Side-chain swaps in an antibody against a FeoA-like protein

The target was a ferrous iron transporter FeoA-like domain-containing protein from Lactobacillales. The site combined helices, strands and loops, offering both hydrophobic and charged side chains to the binder, an antibody Fv.

Target sequence: MKLLELKLKEEAVIKKVAHPDEQMNQRLLDLGFYAGGRVKMVLISPKKDPKAYEVRGTVIAIRNDDAKYIEVEVEE

Starting design: VH: QVQLVQSGAEVKKPGASVKVSCKASGYTFTGDYMNWVRQAPGQGLEWMGEISPSSGNTYYDEKFQGRVTMTRDTSISTAYMELSRLRSDDTAVYYCARERFIVGSGADYWGQGTTVTVSS VL: DIQMTQSPSFLSASVGDRVTITCRASQSISNFLAWYQQKPEKAPKRLIYKASTLQSGVPSRFSGSGSGTEFTLTISSLQPEDFATYYCQQVLSYPWTFGQGTKLEIK

Predicted structure:
């Protein structure tokens, strides 16, 4: 499933990060969005864009236009 | 060292279109977002919309939907804002402003502004 | 859309005064608020972001506080160069609306 589809407070493991722009992809990796990393949905703005995620203990807000390239798997 | 340099002042008649340019330097143009903000004489700041230089995707304020088009040319690190069907109340200073990839901080660098005067 | 309301719209103060400008959001914006200073015929400059973080190069007499719906910009000891119009902007929900501005003049 896509990262931006998580419900508020839902946790997941990042499966894939594949932003088509190489520099944007590297920025996502540097922020902690990488395969095997853990992530939590912590804020959904009123129009559902942008959203904020907790990753590596830090809250990061990013636009759906960038977050849509991140795939996650919710653990049982 | 970040600079946003805008095109010069324009005088237009009602019904015409205007296209303002914003040339960026001192940072990776495709790494951040470009916003457009206008200010009518004696009035406050009005957010118009933004563009991703990397994807070309845009978000427009509803007030300008159907009249505004934001574009960019990544080969020359330049963003554009075009406003069509101009009216006298479109007379304003138009600014480009950089918004960072991480949302929530507002615009850290602004162009010098482009005065657009719409008069009959 | 989230409405941003500044108060006061106009403020007259003396050099050395403590000045406070308030910005209220019509719904919670967490700390997703920026403050700008604009002098006549100049582009705005960001002073504060994330409600309370001071922009590098901005004098320490400027400070910001607040979260949720109510925010303040404070100038602890007003200087002659601080005469300007001040704007808040919410940057949580599209469109990213500005307050109407507060014009600060010297007595």
């Amino acid at each position: 499933m896509k990262l931006l589809e998580l419900k508020l407070k839902e946790e997941a493991v990042i499966k894939k990060v594949a932003h088509p722009d190489e520099q944007m992809n590297q920025r996502l990796l540097d922020l902690g969005f990488y395969a095997g990393g853990r992530v939590k949905m912590v804020l959904i703005s009123p129009k559902k864009d942008p959203k904020a995620y907790e990753v590596r203990g830090t809250v990061i807000a990013i636009r759906n236009d960038d977050a849509k390239y991140i795939e996650v798997e919710v653990e049982e | 060292q970040v600079q946003l340099v805008q095109s010069g002042a324009e005088v237009k008649k009602p019904g015409a279109s205007v296209k303002v340019s914003c040339k960026a330097s001192g940072y990776t143009f495709t790494g951040d977002y470009m916003n457009w903000v206008r200010q009518a004489p004696g009035q406050g700041l009005e957010w118009m919309g933004e563009i991703s230089p990397s994807s070309g995707n845009t978000y427009y304020d509803e007030k300008f939907q159907g009249r505004v088009t934001m574009t960019r040319d990544t080969s020359i690190s330049t963003a554009y804002m075009e406003l069509s069907r101009l009216r006298s109340d479109d007379t304003a200073v138009y600014y480009c402003a950089r918004e960072r990839f991480i949302v929530g901080s507002g615009a850290d660098y602004w162009g010098q502004g482009t005065t657009v005067t719409v008069s009959s | 859309d989230i409405q941003m309301t500044q108060s006061p719209s106009f403020l007259s103060a003396s050099v050395g005064d403590r000045v406070t400008i308030t910005c209220r959001a019509s719904q919670s914006i967490s700390n997703f608020l920026a403050w700008y200073q604009q002098k006549p015929e100049k582009a705005p400059k960001r002073l504060i972001y994330k409600a309370s973080t001071l922009q590098s190069g901005v004098p320490s007499r400027f400070s910001g506080s607040g979260s949720g719906t109510e925010f303040t910009l404070t100038i602890s000891s007003l200087q002659p160069e601080d005469f300007a119009t001040y704007y808040c902007q919410q940057v949580l929900s599209y469109p990213w609306t500005f307050g109407q501005g507060t014009k600060l003049e010297i007595k």

HC and LC mark the binder's heavy- and light-chain residues, and unmarked residues belong to the target. Numbering runs sequentially along each chain, not by an antibody scheme. The site's nonpolar residues included Met24, Leu28, Leu31, Ile60, Ala61 and Ile62, and its charged ones included Arg27, Arg63, Asp65 and Asp66.

All structures and changes in binding came from computation, not experiment. Each step started from the running best and was compared with it.

1. HC Arg100Asp replaced an arginine that sat near the like charge of target Arg27, in the third HC binding loop. The swap was predicted to strengthen binding and was kept. The aspartate formed a salt bridge with Arg27 and retained the backbone hydrogen bond to Arg63, while HC Glu99 gained a salt bridge to Arg63. Turning repulsion into attraction probably explained the gain.

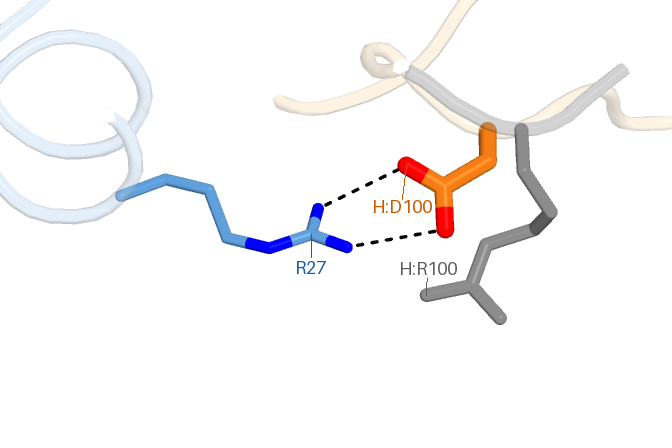
HC Arg100Asp is shown beside Arg27, with the old side chain gray, the new one orange and the target residue blue. These views use one predicted model apiece and draw its polar contacts as dashes; only those that persist from model to model count as bonds in the text.

2. HC Val103Ile enlarged a valine in the same loop that lay against Pro50, Ala61, Ile62 and Arg63, its backbone hydrogen-bonded to that of Ala61. This was predicted to weaken binding, so valine stayed. Isoleucine kept the hydrogen bond but lost contact with Ile62, suggesting a poorer fit in these surroundings.

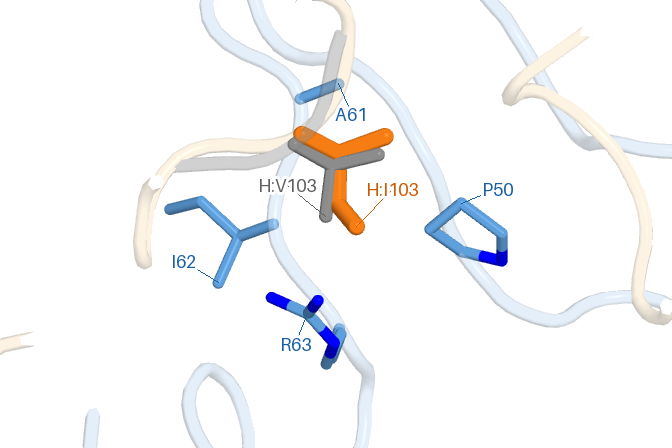
HC Val103Ile is shown with target Pro50, Ala61, Ile62 and Arg63.

3. HC Thr30Lys/Ile102Trp/Val103Phe came with LC Trp96Tyr. HC Thr30 had grazed Asp21 and Met24, HC Ile102 had touched Leu31 and Ile60, HC Val103 had lain along the Ala61 strand, and LC Trp96 had met Pro50. The set was predicted to diminish binding greatly and was dropped. HC Phe103 shifted toward Met24 and Leu31, losing the Ala61 hydrogen bond, and HC Asp100 lost its bonds to Arg27 and Arg63. The bulky rings may have displaced the loop, though no swap was isolated.

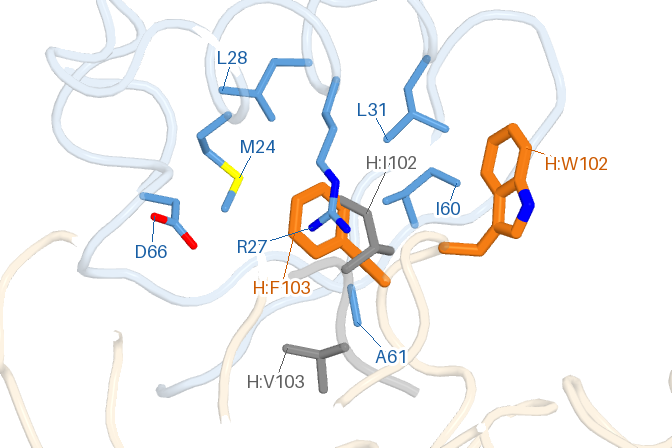
HC Ile102Trp/Val103Phe is shown with target Met24, Arg27, Leu28, Leu31, Ile60, Ala61 and Asp66.

4. HC Glu50Met, in the second HC loop, exchanged a glutamate that formed a salt bridge with Arg63. It was predicted to weaken binding sharply, and glutamate remained. Methionine only brushed Arg63, and HC Asp100 and HC Phe101 lost their backbone hydrogen bonds to that arginine. The charge pair probably held Arg63 in place for its other partners.

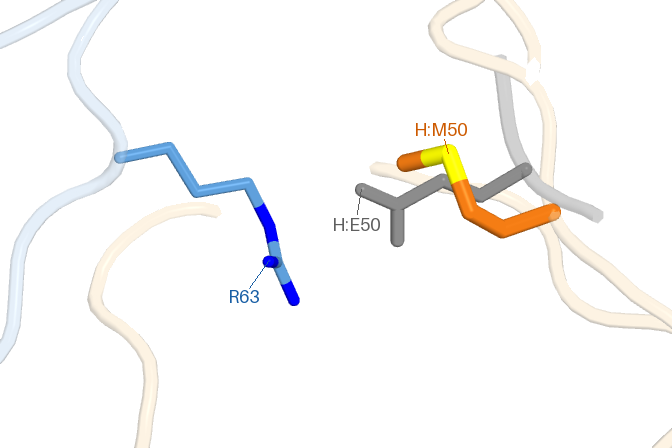
HC Glu50Met appears beside target Arg63.

5. HC Asp100Gly removed the side chain paired with Arg27. The swap was predicted to diminish binding and was discarded. Glycine preserved the backbone bond to Arg63, but the Arg27 salt bridge vanished, as did that between HC Glu99 and Arg63. Aspartate thus seemed to contribute more than the mere absence of arginine.

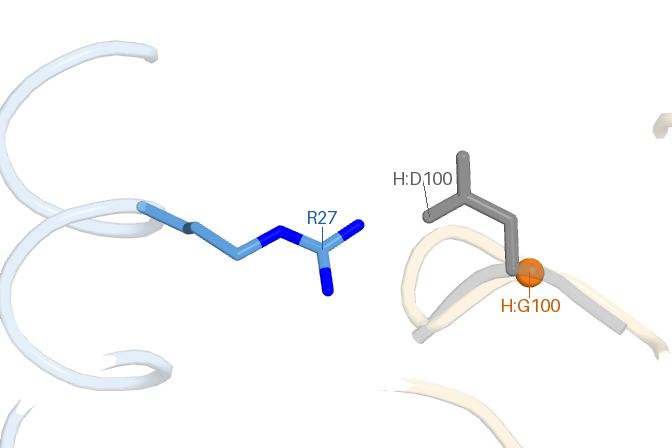
HC Asp100Gly appears beside target Arg27.

6. LC Phe32Ile changed a ring in the first LC loop that rested on Ala61. This was predicted to weaken binding, leaving the running best unchanged. Isoleucine found no stable contact, and LC Tyr94 lost its backbone hydrogen bond to Lys47. The shorter, branched side chain probably could not reach the strand.

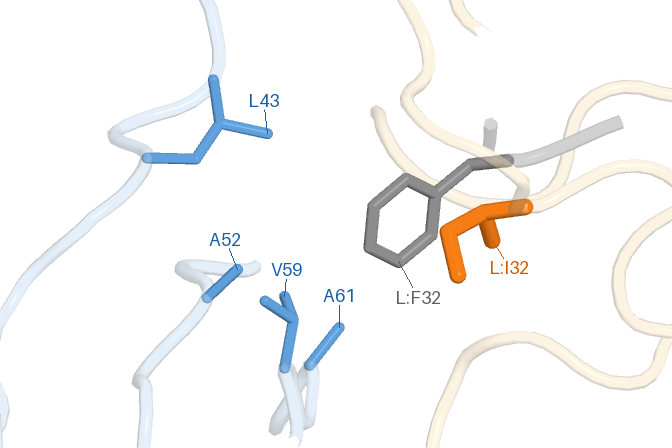
LC Phe32Ile is shown with target Leu43, Ala52, Val59 and Ala61.

7. LC Phe32Tyr added a hydroxyl to that same ring on Ala61. Predicted to boost binding, it joined the running best. Tyrosine still rested on Ala61, consistent with a preference for an aromatic ring, but the contacts did not explain its advantage over phenylalanine.

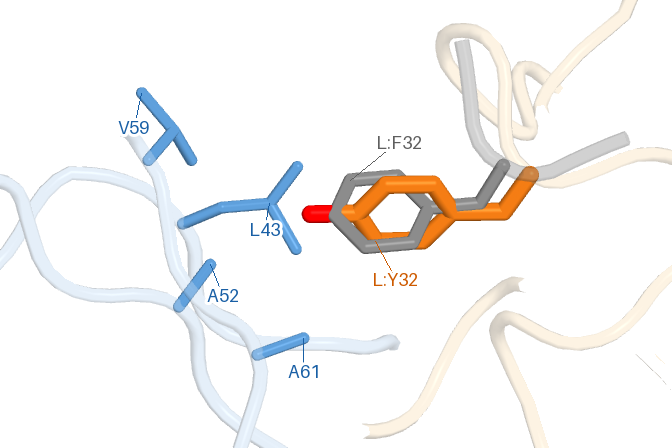
LC Phe32Tyr is shown with target Leu43, Ala52, Val59 and Ala61.

8. HC Phe29Ser/Gly31Tyr/Asp100Gly came with LC Leu92Phe. HC Phe29 had lacked stable target contact, HC Gly31 had skimmed Asp21, Gln23 and Met24, HC Asp100 had paired with Arg27, and LC Leu92 had touched Leu43, Ser45 and Pro46. Together the swaps were predicted to weaken binding greatly and were dropped. HC Tyr31 settled against Gln23, Met24 and Arg27, but LC Phe92 missed Leu43 and the Arg27 salt bridge at HC position 100 disappeared. Step 5 suggested that this last loss was partly responsible.

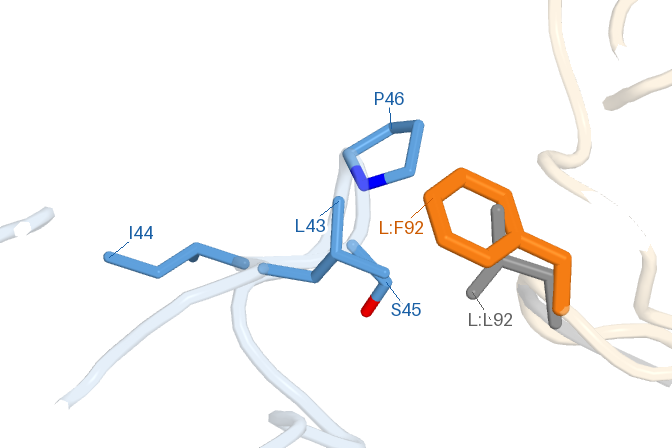
LC Leu92Phe appears with target Leu43, Ile44, Ser45 and Pro46.

9. HC Ile102Leu moved the branch point of a side chain lying against Leu31 and Ile60. It was predicted to diminish binding, so isoleucine stayed. Leucine touched the same residues, although HC Ser54 lost contact with Asp21. Side-chain shape may have mattered, but the contacts offered no clear explanation.

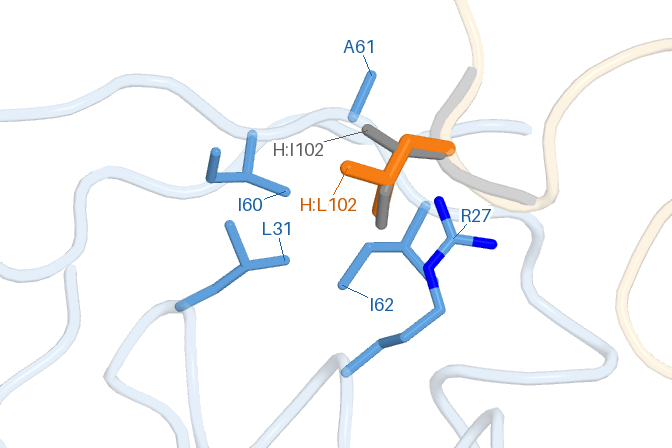
HC Ile102Leu appears with target Arg27, Leu31, Ile60, Ala61 and Ile62.

10. HC Glu99Lys/Val103Ile/Ala107Arg came with LC Leu92Phe. HC Glu99 had paired with Arg63, HC Val103 had lain along the Ala61 strand, HC Ala107 had lacked stable target contact, and LC Leu92 had touched Leu43, Ser45 and Pro46. The combination was predicted to strengthen binding and became the running best. HC Ile103 retained all of valine's contacts, this time including Ile62, while HC Tyr33 reached Met24 and HC Ile102 reached Arg27. Yet HC Lys99 had no lasting partner, HC Arg107 approached the like charge of Arg27, and LC Phe92 missed Leu43. Better packing may have outweighed these costs, but no single swap could be credited.

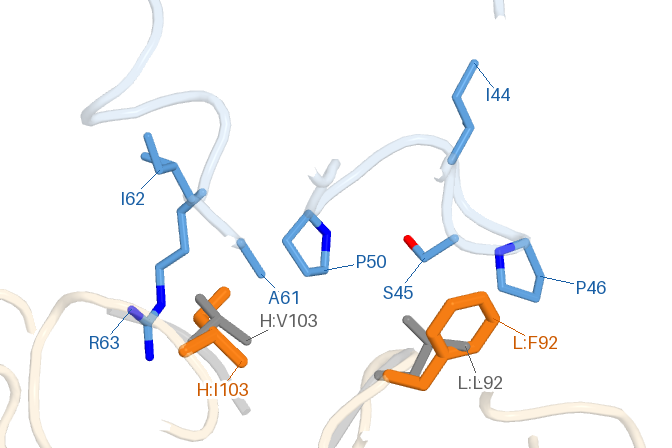
HC Val103Ile and LC Leu92Phe are shown with target Ile44, Ser45, Pro46, Pro50, Ala61, Ile62 and Arg63.

11. HC Ile103Arg put a charge where isoleucine had touched Pro50, Ala61, Ile62 and Arg63. The swap was predicted to diminish binding severely and was rejected. Arginine touched only Ala61, without the backbone hydrogen bond, and HC Phe101 lost its bond to Arg63. A long, positive side chain probably fitted poorly in this largely nonpolar spot beside Arg63.

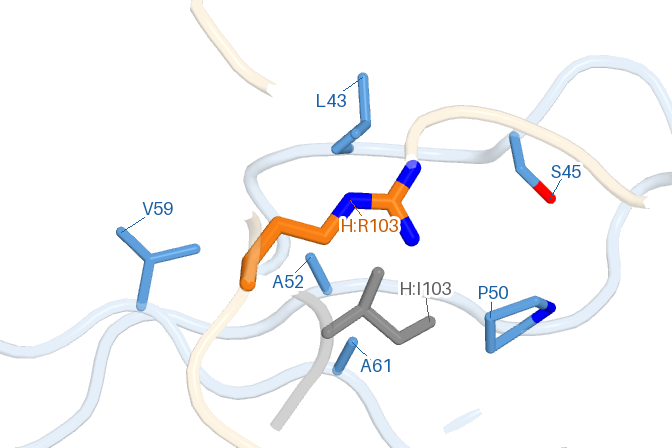
HC Ile103Arg is shown with target Leu43, Ser45, Pro50, Ala52, Val59 and Ala61, the old binder overlaid on the new pose.

12. LC Tyr94Phe removed the hydroxyl from a third-loop tyrosine that touched Asp49 and Pro50 and hydrogen-bonded to Arg63 and, through its backbone, Lys47. Binding was predicted to remain about the same, and tyrosine stayed. Phenylalanine traded the Arg63 hydrogen bond for packing and kept the other contacts. A new hydrogen bond from HC Tyr59 to Asp49 perhaps compensated.

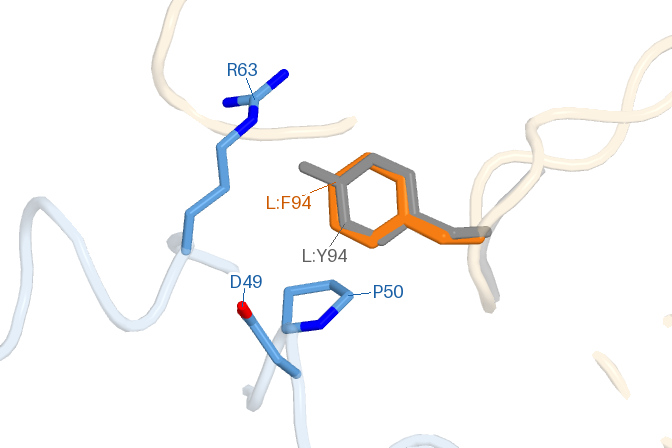
LC Tyr94Phe appears with target Asp49, Pro50 and Arg63.

13. HC Asn57His replaced a second-loop asparagine that lay against Asp65 and hydrogen-bonded to it. The swap was predicted to leave binding essentially unchanged and was not adopted. Histidine touched Asp65 without the bond, a loss possibly offset as HC Tyr59 engaged Asp49 and Arg63.

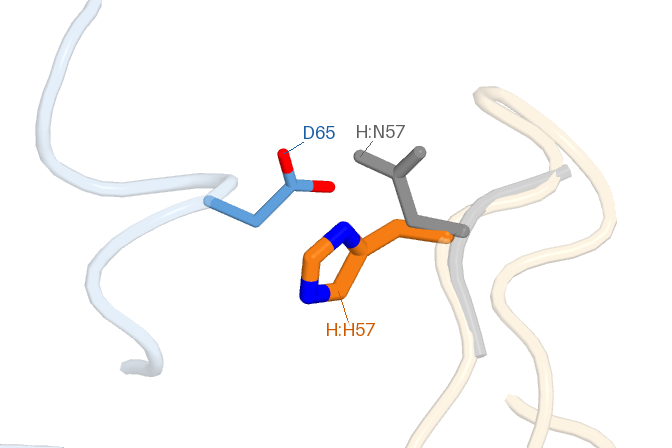
HC Asn57His appears beside target Asp65.

14. HC Ser52Trp/Ile102Asp/Ser105Tyr came with LC Phe92Ser. HC Ser52 had grazed Met24, HC Ser105 had grazed Arg27, HC Ile102 had touched Arg27, Leu31 and Ile60, and LC Phe92 had covered Ser45 and Pro46. The set was predicted to weaken binding greatly and was discarded. No reliable bound arrangement emerged, leaving the new contacts unknown. Placing a charge against Leu31 and Ile60 was one plausible cause among several.

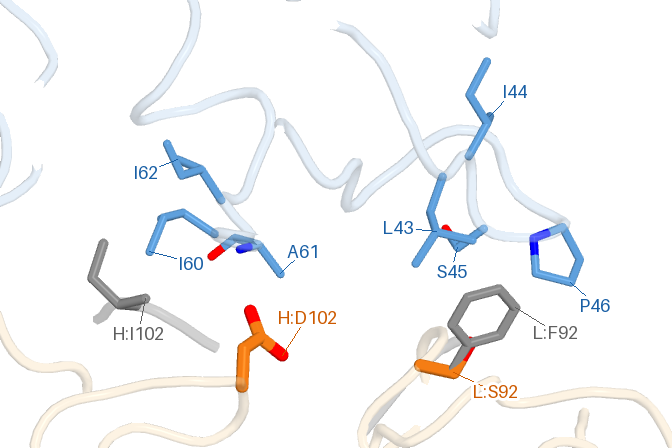
HC Ile102Asp and LC Phe92Ser are overlaid on the earlier pose, with target Leu43, Ile44, Ser45, Pro46, Ile60, Ala61 and Ile62.

15. HC Tyr33Lys/Ile103Tyr came with LC Ser30Arg/Ser93Gly. HC Tyr33 had touched Met24 and Arg63 and hydrogen-bonded to Asp66, HC Ile103 had lain along the Ala61 strand, LC Ser30 had met Leu43, and LC Ser93 had met Pro46. These swaps were predicted to diminish binding sharply and were dropped. The binder could not be placed with confidence, so the cause remained uncertain, though a bulky residue at HC position 103 echoed steps 3 and 11.

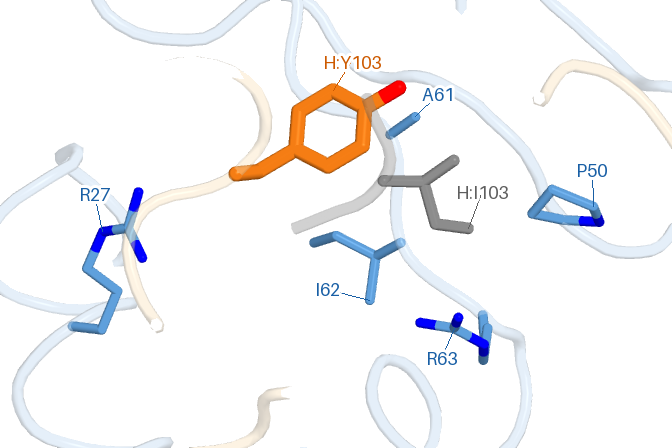
HC Ile103Tyr is overlaid on the earlier pose, with target Arg27, Pro50, Ala61, Ile62 and Arg63.

The overall best came from step 10 and was predicted to bind far more strongly than the start. It carried HC Glu99Lys/Arg100Asp/Val103Ile/Ala107Arg and LC Phe32Tyr/Leu92Phe.

Final design: VH: QVQLVQSGAEVKKPGASVKVSCKASGYTFTGDYMNWVRQAPGQGLEWMGEISPSSGNTYYDEKFQGRVTMTRDTSISTAYMELSRLRSDDTAVYYCARKDFIIGSGRDYWGQGTTVTVSS VL: DIQMTQSPSFLSASVGDRVTITCRASQSISNYLAWYQQKPEKAPKRLIYKASTLQSGVPSRFSGSGSGTEFTLTISSLQPEDFATYYCQQVFSYPWTFGQGTKLEIK

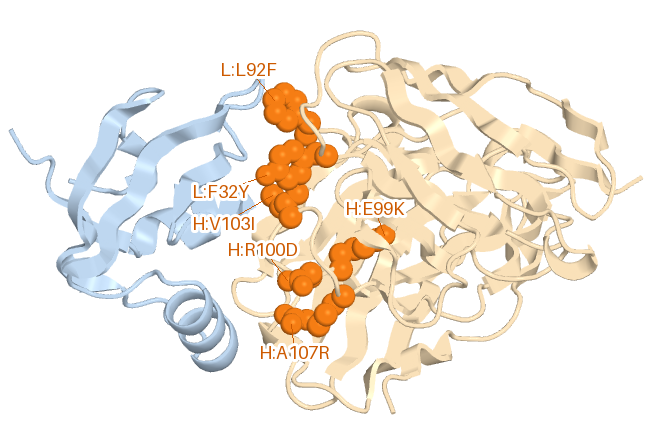
The final complex shows the target in pale blue, the binder in pale orange and the side chains changed from the start as orange spheres.

The predictions favored acidic partners for the site's arginines: HC Glu50 for Arg63 and HC Asp100 for Arg27. They also favored a hydrophobic third HC loop, with HC Phe101 (never varied) against the Met24 helix, isoleucine over leucine at HC 102, and a compact, branched residue at HC 103 that preserved the backbone bond to Ala61. Isoleucine there accompanied a gain only alongside other swaps. LC 32 was best served by an aromatic ring, especially tyrosine, while LC 94 tolerated phenylalanine and HC 57 histidine. The predictions argued against removing either acid, putting isoleucine at LC 32 or putting arginine at HC 103. On the less direct evidence of combined swaps, they also disfavored large rings at HC 102 or 103 and a negative charge at HC 102.